Designing a nanobody against vitellogenin-6

The target was Caenorhabditis elegans vitellogenin-6 (vit-6), possibly just one domain of it: ANCVVKSTKINTFDQVAYRNQFTPCYSVLAKDCGSEKSEPRFVVLMKKINEKKEWKNVKVVYGENEIEMYKTEEGLICRVNGEEIEYQPESEIEKKQYNIIWLNKNTLKFDSDDVTVQFDGVNARIHLSALYRNQQCGLCGHYDNEKETEFYDAENQENTIPKFAKSYLYKDSKCN

The starting nanobody, numbered sequentially, was: QVQLVESGGGLVQPGGSLRLSCAASGFRFSSYAMNWVRQPPGKGLEWVSGISRSGDSTTYADSVEGRFTIIRDNDKKMVYLQMTSLKTEDTAVYYCARERYYDFETGTYAMDVEGQGTQVTVSS

Predicted structure:
Amino acid sequence: ANCVVKSTKINTFDQVAYRNQFTPCYSVLAKDCGSEKSEPRFVVLMKKINEKKEWKNVKVVYGENEIEMYKTEEGLICRVNGEEIEYQPESEIEKKQYNIIWLNKNTLKFDSDDVTVQFDGVNARIHLSALYRNQQCGLCGHYDNEKETEFYDAENQENTIPKFAKSYLYKDSKCN
Amino acid sequence: QVQLVESGGGLVQPGGSLRLSCAASGFRFSSYAMNWVRQPPGKGLEWVSGISRSGDSTTYADSVEGRFTIIRDNDKKMVYLQMTSLKTEDTAVYYCARERYYDFETGTYAMDVEGQGTQVTVSS
């Protein structure tokens, strides 16, 4: 299943389209919402990083790893656990848990068995394994084949689109 | 390096059947949607069929729907195209193609066509 996230429009895993505006605070696009673990297997976050441009920052938390992708004047940057990595041809890397692949100079892919994120500095495409059917939540919806529940918030309550979107703001020290 | 090796083509009569195979190596096969494309004599490439990473979603060109079936085996890193009720217009070189990335401007997928292809000839 795929979720396509553009600057002001999201098309969810269940093919529901709606408008959304990102802020300088991270929002949860997609998250492992399975009930049994204290920590999700993955969290995919996005925020706006420039008021005048459509530039975004995507963060993927995958296990104990934190992958950050964002656009600068000098191009697309990727950091893994705080360390910047350099551009590499796609075919060179096959890691055990995940791979980070430069699809071209302006497009990155985070790839794992659970979640795949393609990002070009402005837009993202998230792909989820069918194993996360009914176990995913975020701005990309619930992946449950149900359009009526697509906008249930982080506490699983039905809401208007603005309240739904606000419920997926990611809480950190600079954003409440 | 990425390798896609097609096989299983041949000469067959109209109404016949063939099963094409594509062996993949040099990349994480289970991470990519896969496709079949074909090149009829004297024409460009045309898309035939596609299959999602897991195999749970398949798509077909109108001209082959109901006659062709795309299948994948992620453990063996194989893609297959089961062709039935073949027609003379199915005559082409068939290639398997790896989906590379989603193009946000066009809403379509860029694909890699790397192999030599396999010839299918449908003739009386």
């Amino acid at each position: 299943a795929n979720c396509v996230v553009k600057s002001t429009k999201i098309n969810t895993f269940d093919q529901v389209a709606y408008r959304n505006q990102f802020t300088p605070c991270y929002s949860v696009l997609a998250k492992d919402c399975g009930s049994e673990k204290s920590e999700p297997r993955f969290v995919v976050l996005m925020k706006k990083i420039n008021e005048k441009k459509e530039w975004k920052n995507v963060k993927v938390v995958y296990g104990e790893n934190e992958i950050e992708m964002y656009k600068t004047e000098e191009g697309l940057i990727c950091r893994v656990n705080g360390e910047e990595i350099e551009y590499q041809p796609e075919s060179e890397i096959e890691k055990k848990q995940y791979n980070i692949i430069w699809l071209n100079k302006n497009t990155l892919k985070f790839d794992s068995d659970d979640v795949t994120v393609q990002f070009d500095g402005v837009n993202a495409r998230i792909h989820l394994s069918a194993l996360y059917r009914n176990q995913q939540c975020g701005l990309c919806g619930h992946y449950d084949n149900e359009k009526e529940t697509e906008f249930y918030d982080a506490e699983n309550q039905e809401n208007t689109i603005p309240k739904f979107a606000k419920s997926y703001l990611y809480k950190d020290s600079k954003c409440n | 390096q990425v390798q896609l090796v097609e096989s299983g083509g041949g000469l067959v009569q109209p109404g016949g059947s063939l099963r094409l195979s594509c062996a993949a190596s040099g990349f994480r096969f289970s991470s990519y949607a896969m496709n079949w494309v074909r090149q009829p004599p004297g024409k460009g490439l045309e898309w035939v069929s596609g299959i999602s990473r897991s195999g749970d979603s398949t798509t077909y060109a109108d001209s082959v729907e109901g006659r062709f079936t795309i299948i994948r085996d992620n453990d063996k890193k194989m893609v297959y195209l089961q062709m039935t009720s073949l027609k003379t217009e199915d005559t082409a070189v068939y290639y398997c193609a790896r989906e590379r990335y989603y193009d946000f401007e066009t809403g379509t997928y860029a694909m890699d066509v790397e192999g030599q292809g396999t010839q299918v000839t449908v003739s009386s």

All structures and binding effects here were computed, not measured.

The first mutant was D56Q. Binder Asp56 only grazed target Ala130 and Arg133. Introducing D56Q was predicted to lower binding sharply, so it was dropped. No reliable pose emerged, and such faint original contacts did not explain the loss.

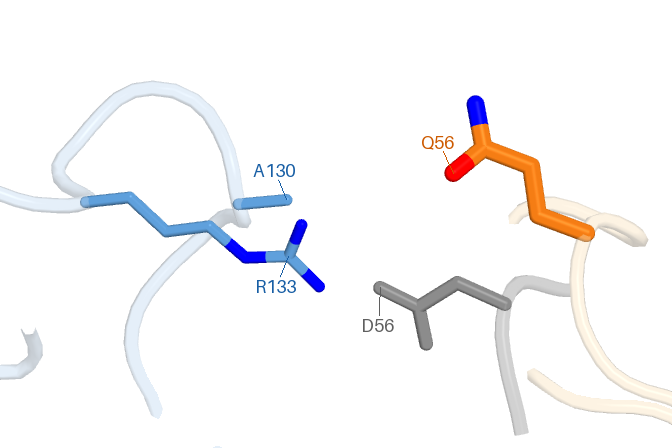
D56Q is shown with the old side chain in gray, the new one in orange, and target Ala130 and Arg133 in blue. Here and below, any dashes link polar atoms that lie close in one sampled model; the text follows the consensus of the predictions, so the two can differ.

Next came Y32W+F104S. Binder Tyr32 hydrogen-bonded to target Glu90, while binder Phe104 lay against target Val4, Asp120, Asn123, Ala124 and Arg125, its backbone bonded to Lys6. This variant was modelled as a far weaker binder than the parent sequence and was discarded. It could not be placed with confidence. Serine probably could not fill the phenyl ring's patch, although the bulkier tryptophan may also have contributed.

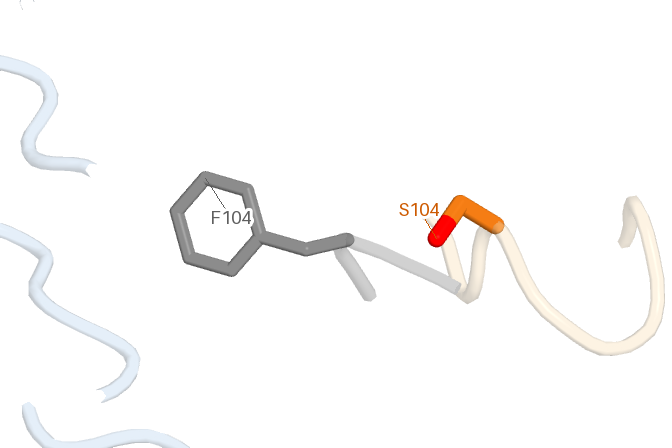
F104S is shown with the old binder laid onto the new pose and no target residue close enough to draw.

R53K+R100W replaced two arginines. Binder Arg53 made a salt bridge with target Asp111, hydrogen-bonded to Thr116 and the Ser112 backbone, and touched His127. Binder Arg100 paired with target Glu90 and bonded to the Leu103 backbone. Slightly tighter binding was computed, and this became the parent sequence. In a shifted pose, Lys53 only brushed target Ile93, Asn99 and Asp111, and Trp100 had no lasting contact. Binder Arg28 left target Asp113 for Gln88 and Glu90, and binder Ser31 traded target Asp111 for Asn99. The small gain may have come from this repositioning.

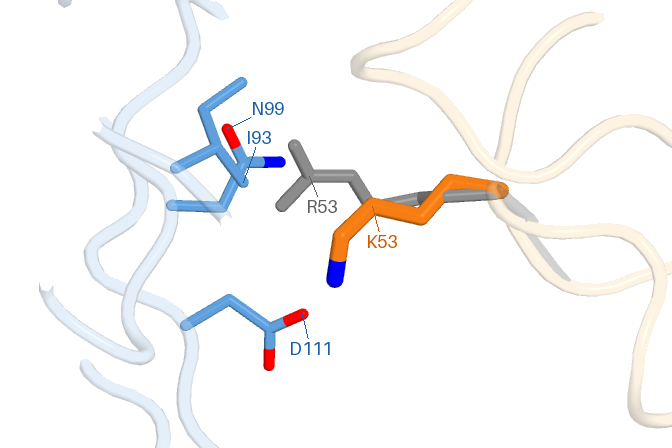
R53K is shown near target Ile93, Asn99 and Asp111, with the old binder laid onto the new pose.

S57D+T108K changed two binder residues that had no consistent target contact. The variant behaved in prediction about like the parent sequence and was not kept. Neither new side chain engaged the target, which probably explained the indifference, though binder Arg28 took over from Ser31 in bonding to target Asn99.

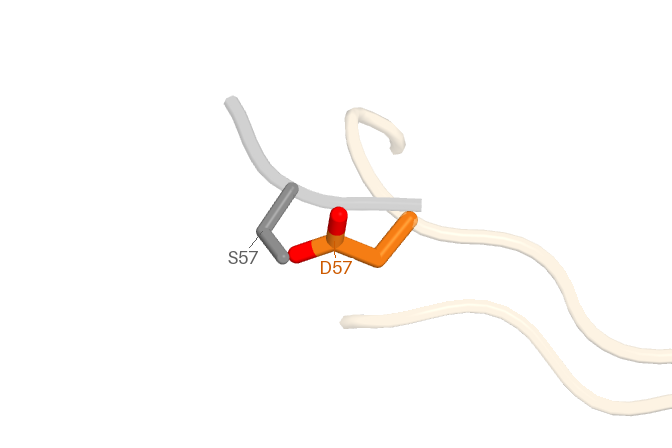
S57D is shown with no target residue close enough to draw.

In S31N+W100R, the replacements fell on binder Ser31, whose backbone bonded to target Asn99, and binder Trp100, which had no regular partner. Following them, the binder was expected to bind much less tightly, and both were dropped. There was no dependable pose to inspect. Arginine at 100 had been compatible with the starting interface, which cast some suspicion on Asn31, but neither replacement was tested alone.

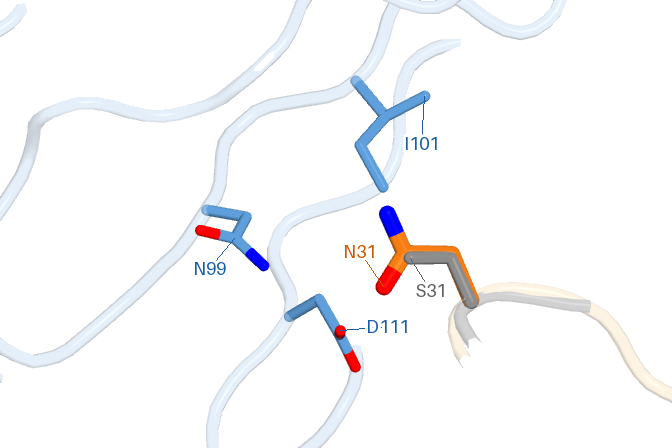
S31N is shown near target Asn99, Ile101 and Asp111, with the old binder laid onto the new pose.

S57K+W100Y+T108K altered three binder positions without stable target contacts. Edited this way, the binder was predicted to bind less strongly, so the parent sequence stayed. Its placement was uncertain, leaving no contacts to explain the decline.

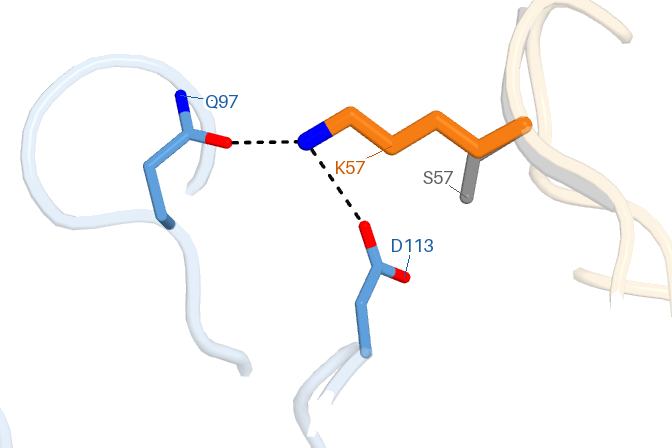
S57K is shown near target Gln97 and Asp113, with the old binder laid onto the new pose.

R28T+S30R lay in the first binding loop. Binder Arg28 rested on target Tyr87, Pro89 and Glu90 and bonded to the Gln88 backbone, while binder Ser30 bonded to target Glu90. Introducing the pair raised predicted binding, and both were carried forward. Thr28 still touched target Glu90, and Arg30 formed a salt bridge with target Glu94. Binder Ser31 gained a hydrogen bond to target Asn99, and binder Glu99 met target Ile101. A positive charge may have been better placed at 30 for this acidic target loop.

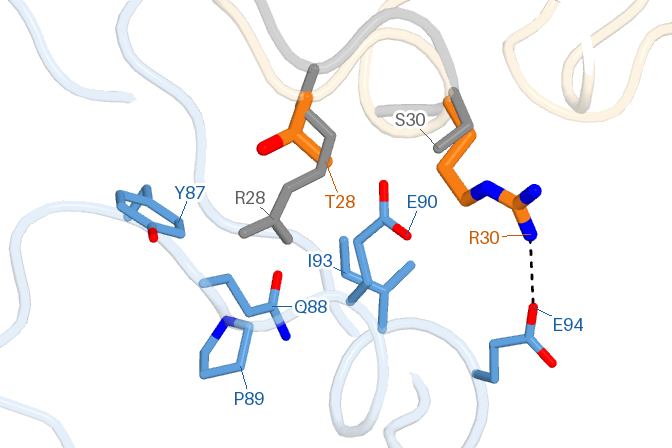
R28T+S30R is shown with target Tyr87, Gln88, Pro89, Glu90, Ile93 and Glu94.

W100Y was then tried alone, where binder Trp100 just skimmed target Leu103. This variant was a stronger predicted binder than the parent sequence and replaced it. Tyr100 also only skimmed Leu103, but the pose moved. The binder's Gly26 backbone bonded to target Glu92, its Phe27 met target Glu90, and its Thr28 bonded to the target Ser91 backbone, while its Arg30 salt bridge was lost. The smaller ring perhaps helped indirectly by letting the first loop settle differently.

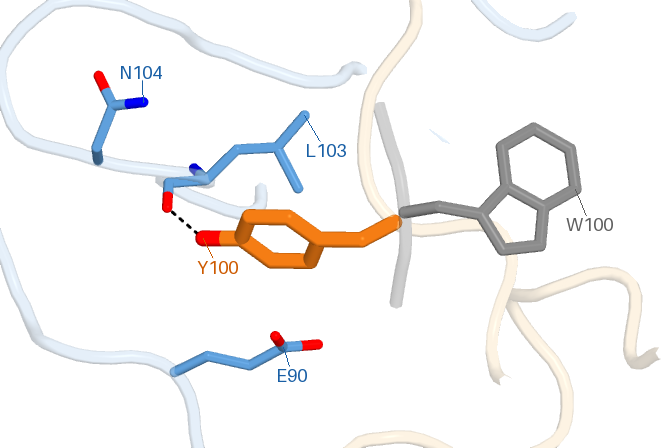
W100Y is shown with target Glu90, Leu103 and Asn104.

Y100R+Y109W changed the third binding loop. Binder Tyr100 had marginal contact with target Leu103, and binder Tyr109 bonded to target Asn2 and leaned on Arg125. Tighter binding was computed, and both replacements were kept. Arg100 hydrogen-bonded to the target Leu103 backbone, Trp109 retained only the Arg125 contact, and binder Phe104 added target Gln118. Arginine's long reach to a backbone carbonyl was a plausible cause, though it was not isolated.

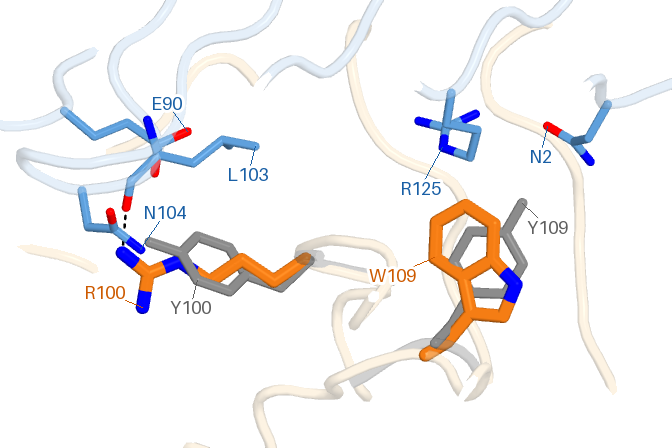
Y100R+Y109W is shown with target Asn2, Glu90, Leu103, Asn104 and Arg125.

T28E+R98K followed. Binder Thr28 bonded to the backbone of target Ser91 and Ile93, and binder Arg98 made a salt bridge with target Glu90. The variant behaved as a compromised binder in the prediction and was set aside. The pose shifted, leaving Glu28 against target Tyr87 and Glu90, while Lys98 scarcely reached target Trp102. Binder Gly26 also lost its bond to target Glu92. Repulsion between the glutamates and the missing salt bridge could each have cost binding.

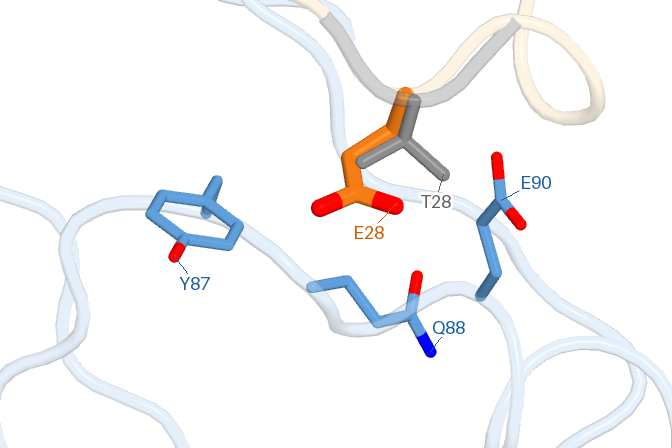
T28E is shown near target Tyr87, Gln88 and Glu90, with the old binder laid onto the new pose.

Before S57K+R100K+W109Y, binder Ser57 had no regular partner, Arg100 bonded to the target Leu103 backbone, and Trp109 lay on target Arg125. Following these replacements, the binder was expected to bind slightly less tightly, and none was kept. Lys57 stayed unengaged, Lys100 only grazed target Glu90 and Leu103, and Tyr109 both touched and hydrogen-bonded to target Arg125. Losing the backbone bond at 100, along with some first-loop contacts, may have outweighed the gains.

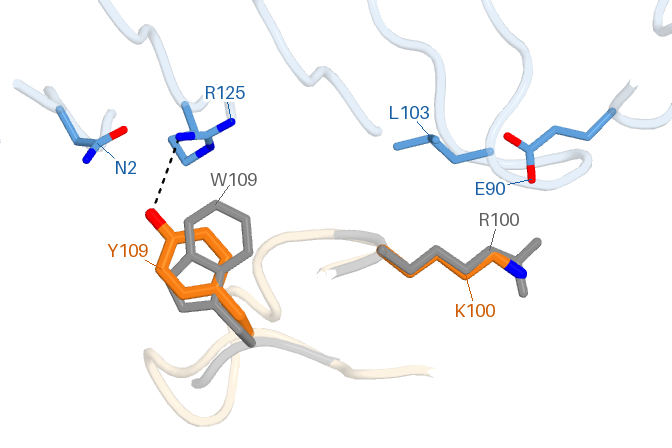
R100K+W109Y is shown with target Asn2, Glu90, Leu103 and Arg125.

T28I+A33D+W109Y involved binder Thr28, bonded to the target Ser91 and Ile93 backbone, binder Ala33, with no lasting contact, and binder Trp109, on target Arg125. So edited, the binder was predicted to bind more strongly and became the parent sequence. Ile28 nestled among target Glu92, Ile93, Glu94, Asn99 and Ile101. Asp33 found no partner, and Tyr109 stayed on target Arg125. Binder Arg30 regained its salt bridge with target Glu94. Nonpolar packing beside two target isoleucines seemed the likeliest reason, but the three replacements were not separated.

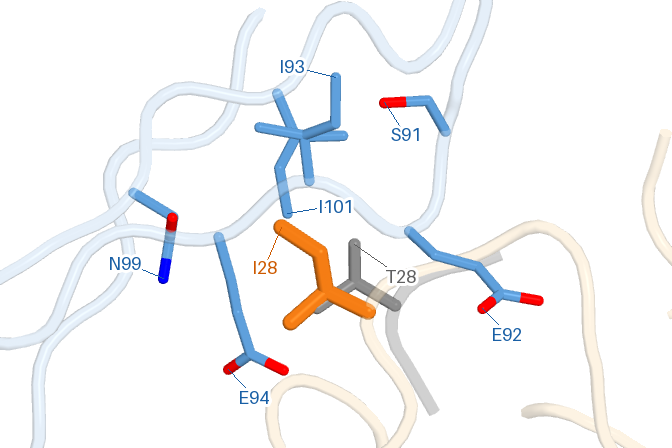
T28I is shown with target Ser91, Glu92, Ile93, Glu94, Asn99 and Ile101.

G26Y+R30V+R98H changed three contacts with the acidic loop: the binder's Gly26 backbone bond to target Glu92, and its Arg30 and Arg98 salt bridges to target Glu94 and Glu90. Introducing them lowered predicted binding greatly, and they were rejected. Tyr26 hardly met target Ser91, Val30 rested on target Lys95, and His98 held nothing consistently. Removing two charge pairs probably hurt, and binder Ile28 lost part of its packing too.

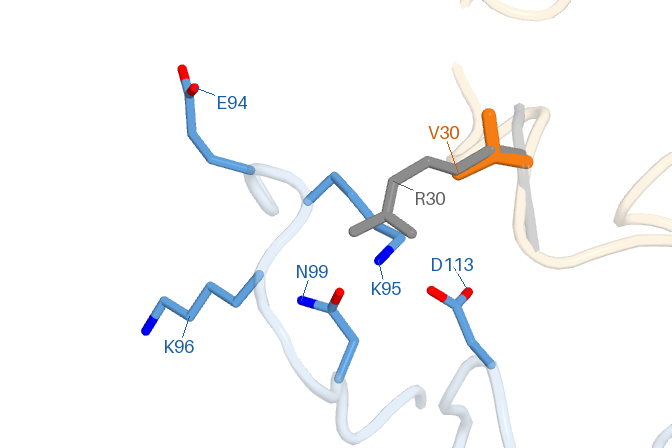
R30V is shown with target Glu94, Lys95, Lys96, Asn99 and Asp113.

F27Y added a hydroxyl to binder Phe27, which lightly touched target Glu90, Ser91 and Glu92. The variant was essentially no different from the parent sequence in modelled binding, so phenylalanine stayed. Tyr27 made the same faint contacts, suggesting that the hydroxyl had little to do.

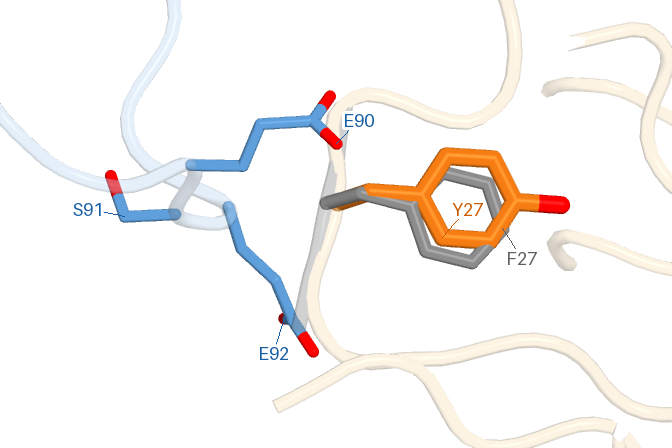
F27Y is shown with target Glu90, Ser91 and Glu92.

F27R+R100K replaced that same lightly engaged ring and binder Arg100, bonded to the target Leu103 backbone. Much weaker binding was computed, and the pair was dropped. Arg27 gained a salt bridge with target Glu90, but Lys100 lost the backbone bond. Binder Gly26 lost target Glu92, and binder Ile28 came off target Ile93 and Ile101. The new charge pair apparently could not repay these losses.

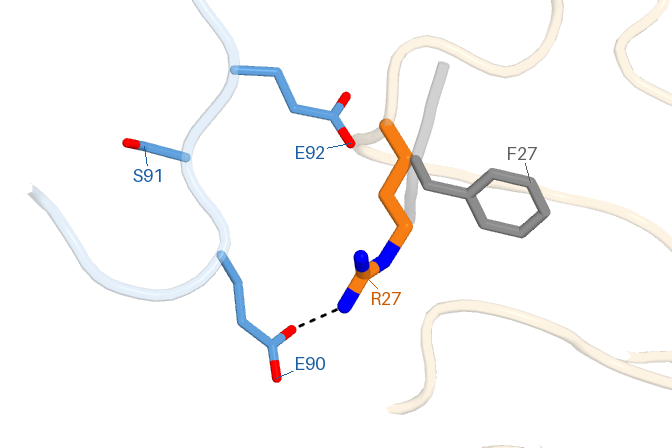
F27R is shown with target Glu90, Ser91 and Glu92.

The best design overall carried R28I+S30R+A33D+R53K and was predicted, with a confident interface, to bind far better than the start: QVQLVESGGGLVQPGGSLRLSCAASGFIFRSYDMNWVRQPPGKGLEWVSGISKSGDSTTYADSVEGRFTIIRDNDKKMVYLQMTSLKTEDTAVYYCARERYYDFETGTYAMDVEGQGTQVTVSS

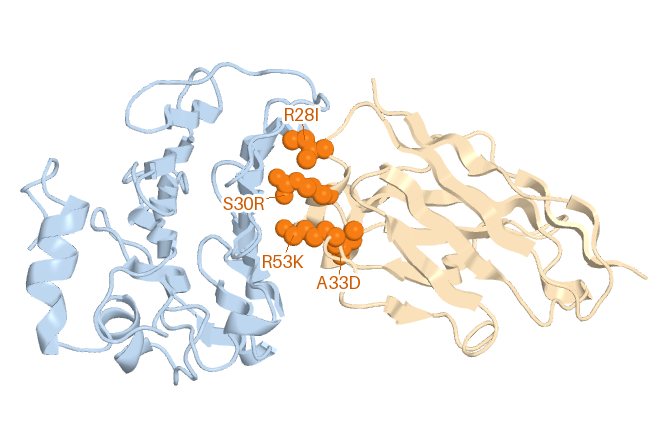
The final complex is shown with the target in pale blue, the binder in pale orange, and side chains that differ from the start as orange spheres.

The predictions favored a binder that met the target's acidic loop with both well-placed positive charges and nonpolar packing. Binder Arg30, Lys77 and Arg98 paired with target Glu94, Glu92 and Glu90, respectively, while isoleucine at 28 lay against target Ile93 and Ile101. Binder Gly26 and Tyr32 added hydrogen bonds to that loop, and position 27 accepted phenylalanine or tyrosine. Binder Ser31 and Lys53 held target Asp111 in the final pose. In the third loop, the predictions favored arginine at 100 to reach the target Leu103 backbone, and aromatic rings at 102, 104 and 109 around target Arg125.

They disfavored glutamine in place of binder Asp56, for reasons the contacts did not reveal. Glutamate at 28, loss of arginine at 30 or 98, lysine at 100 and serine at 104 also looked worth avoiding, though each was tested only alongside other replacements.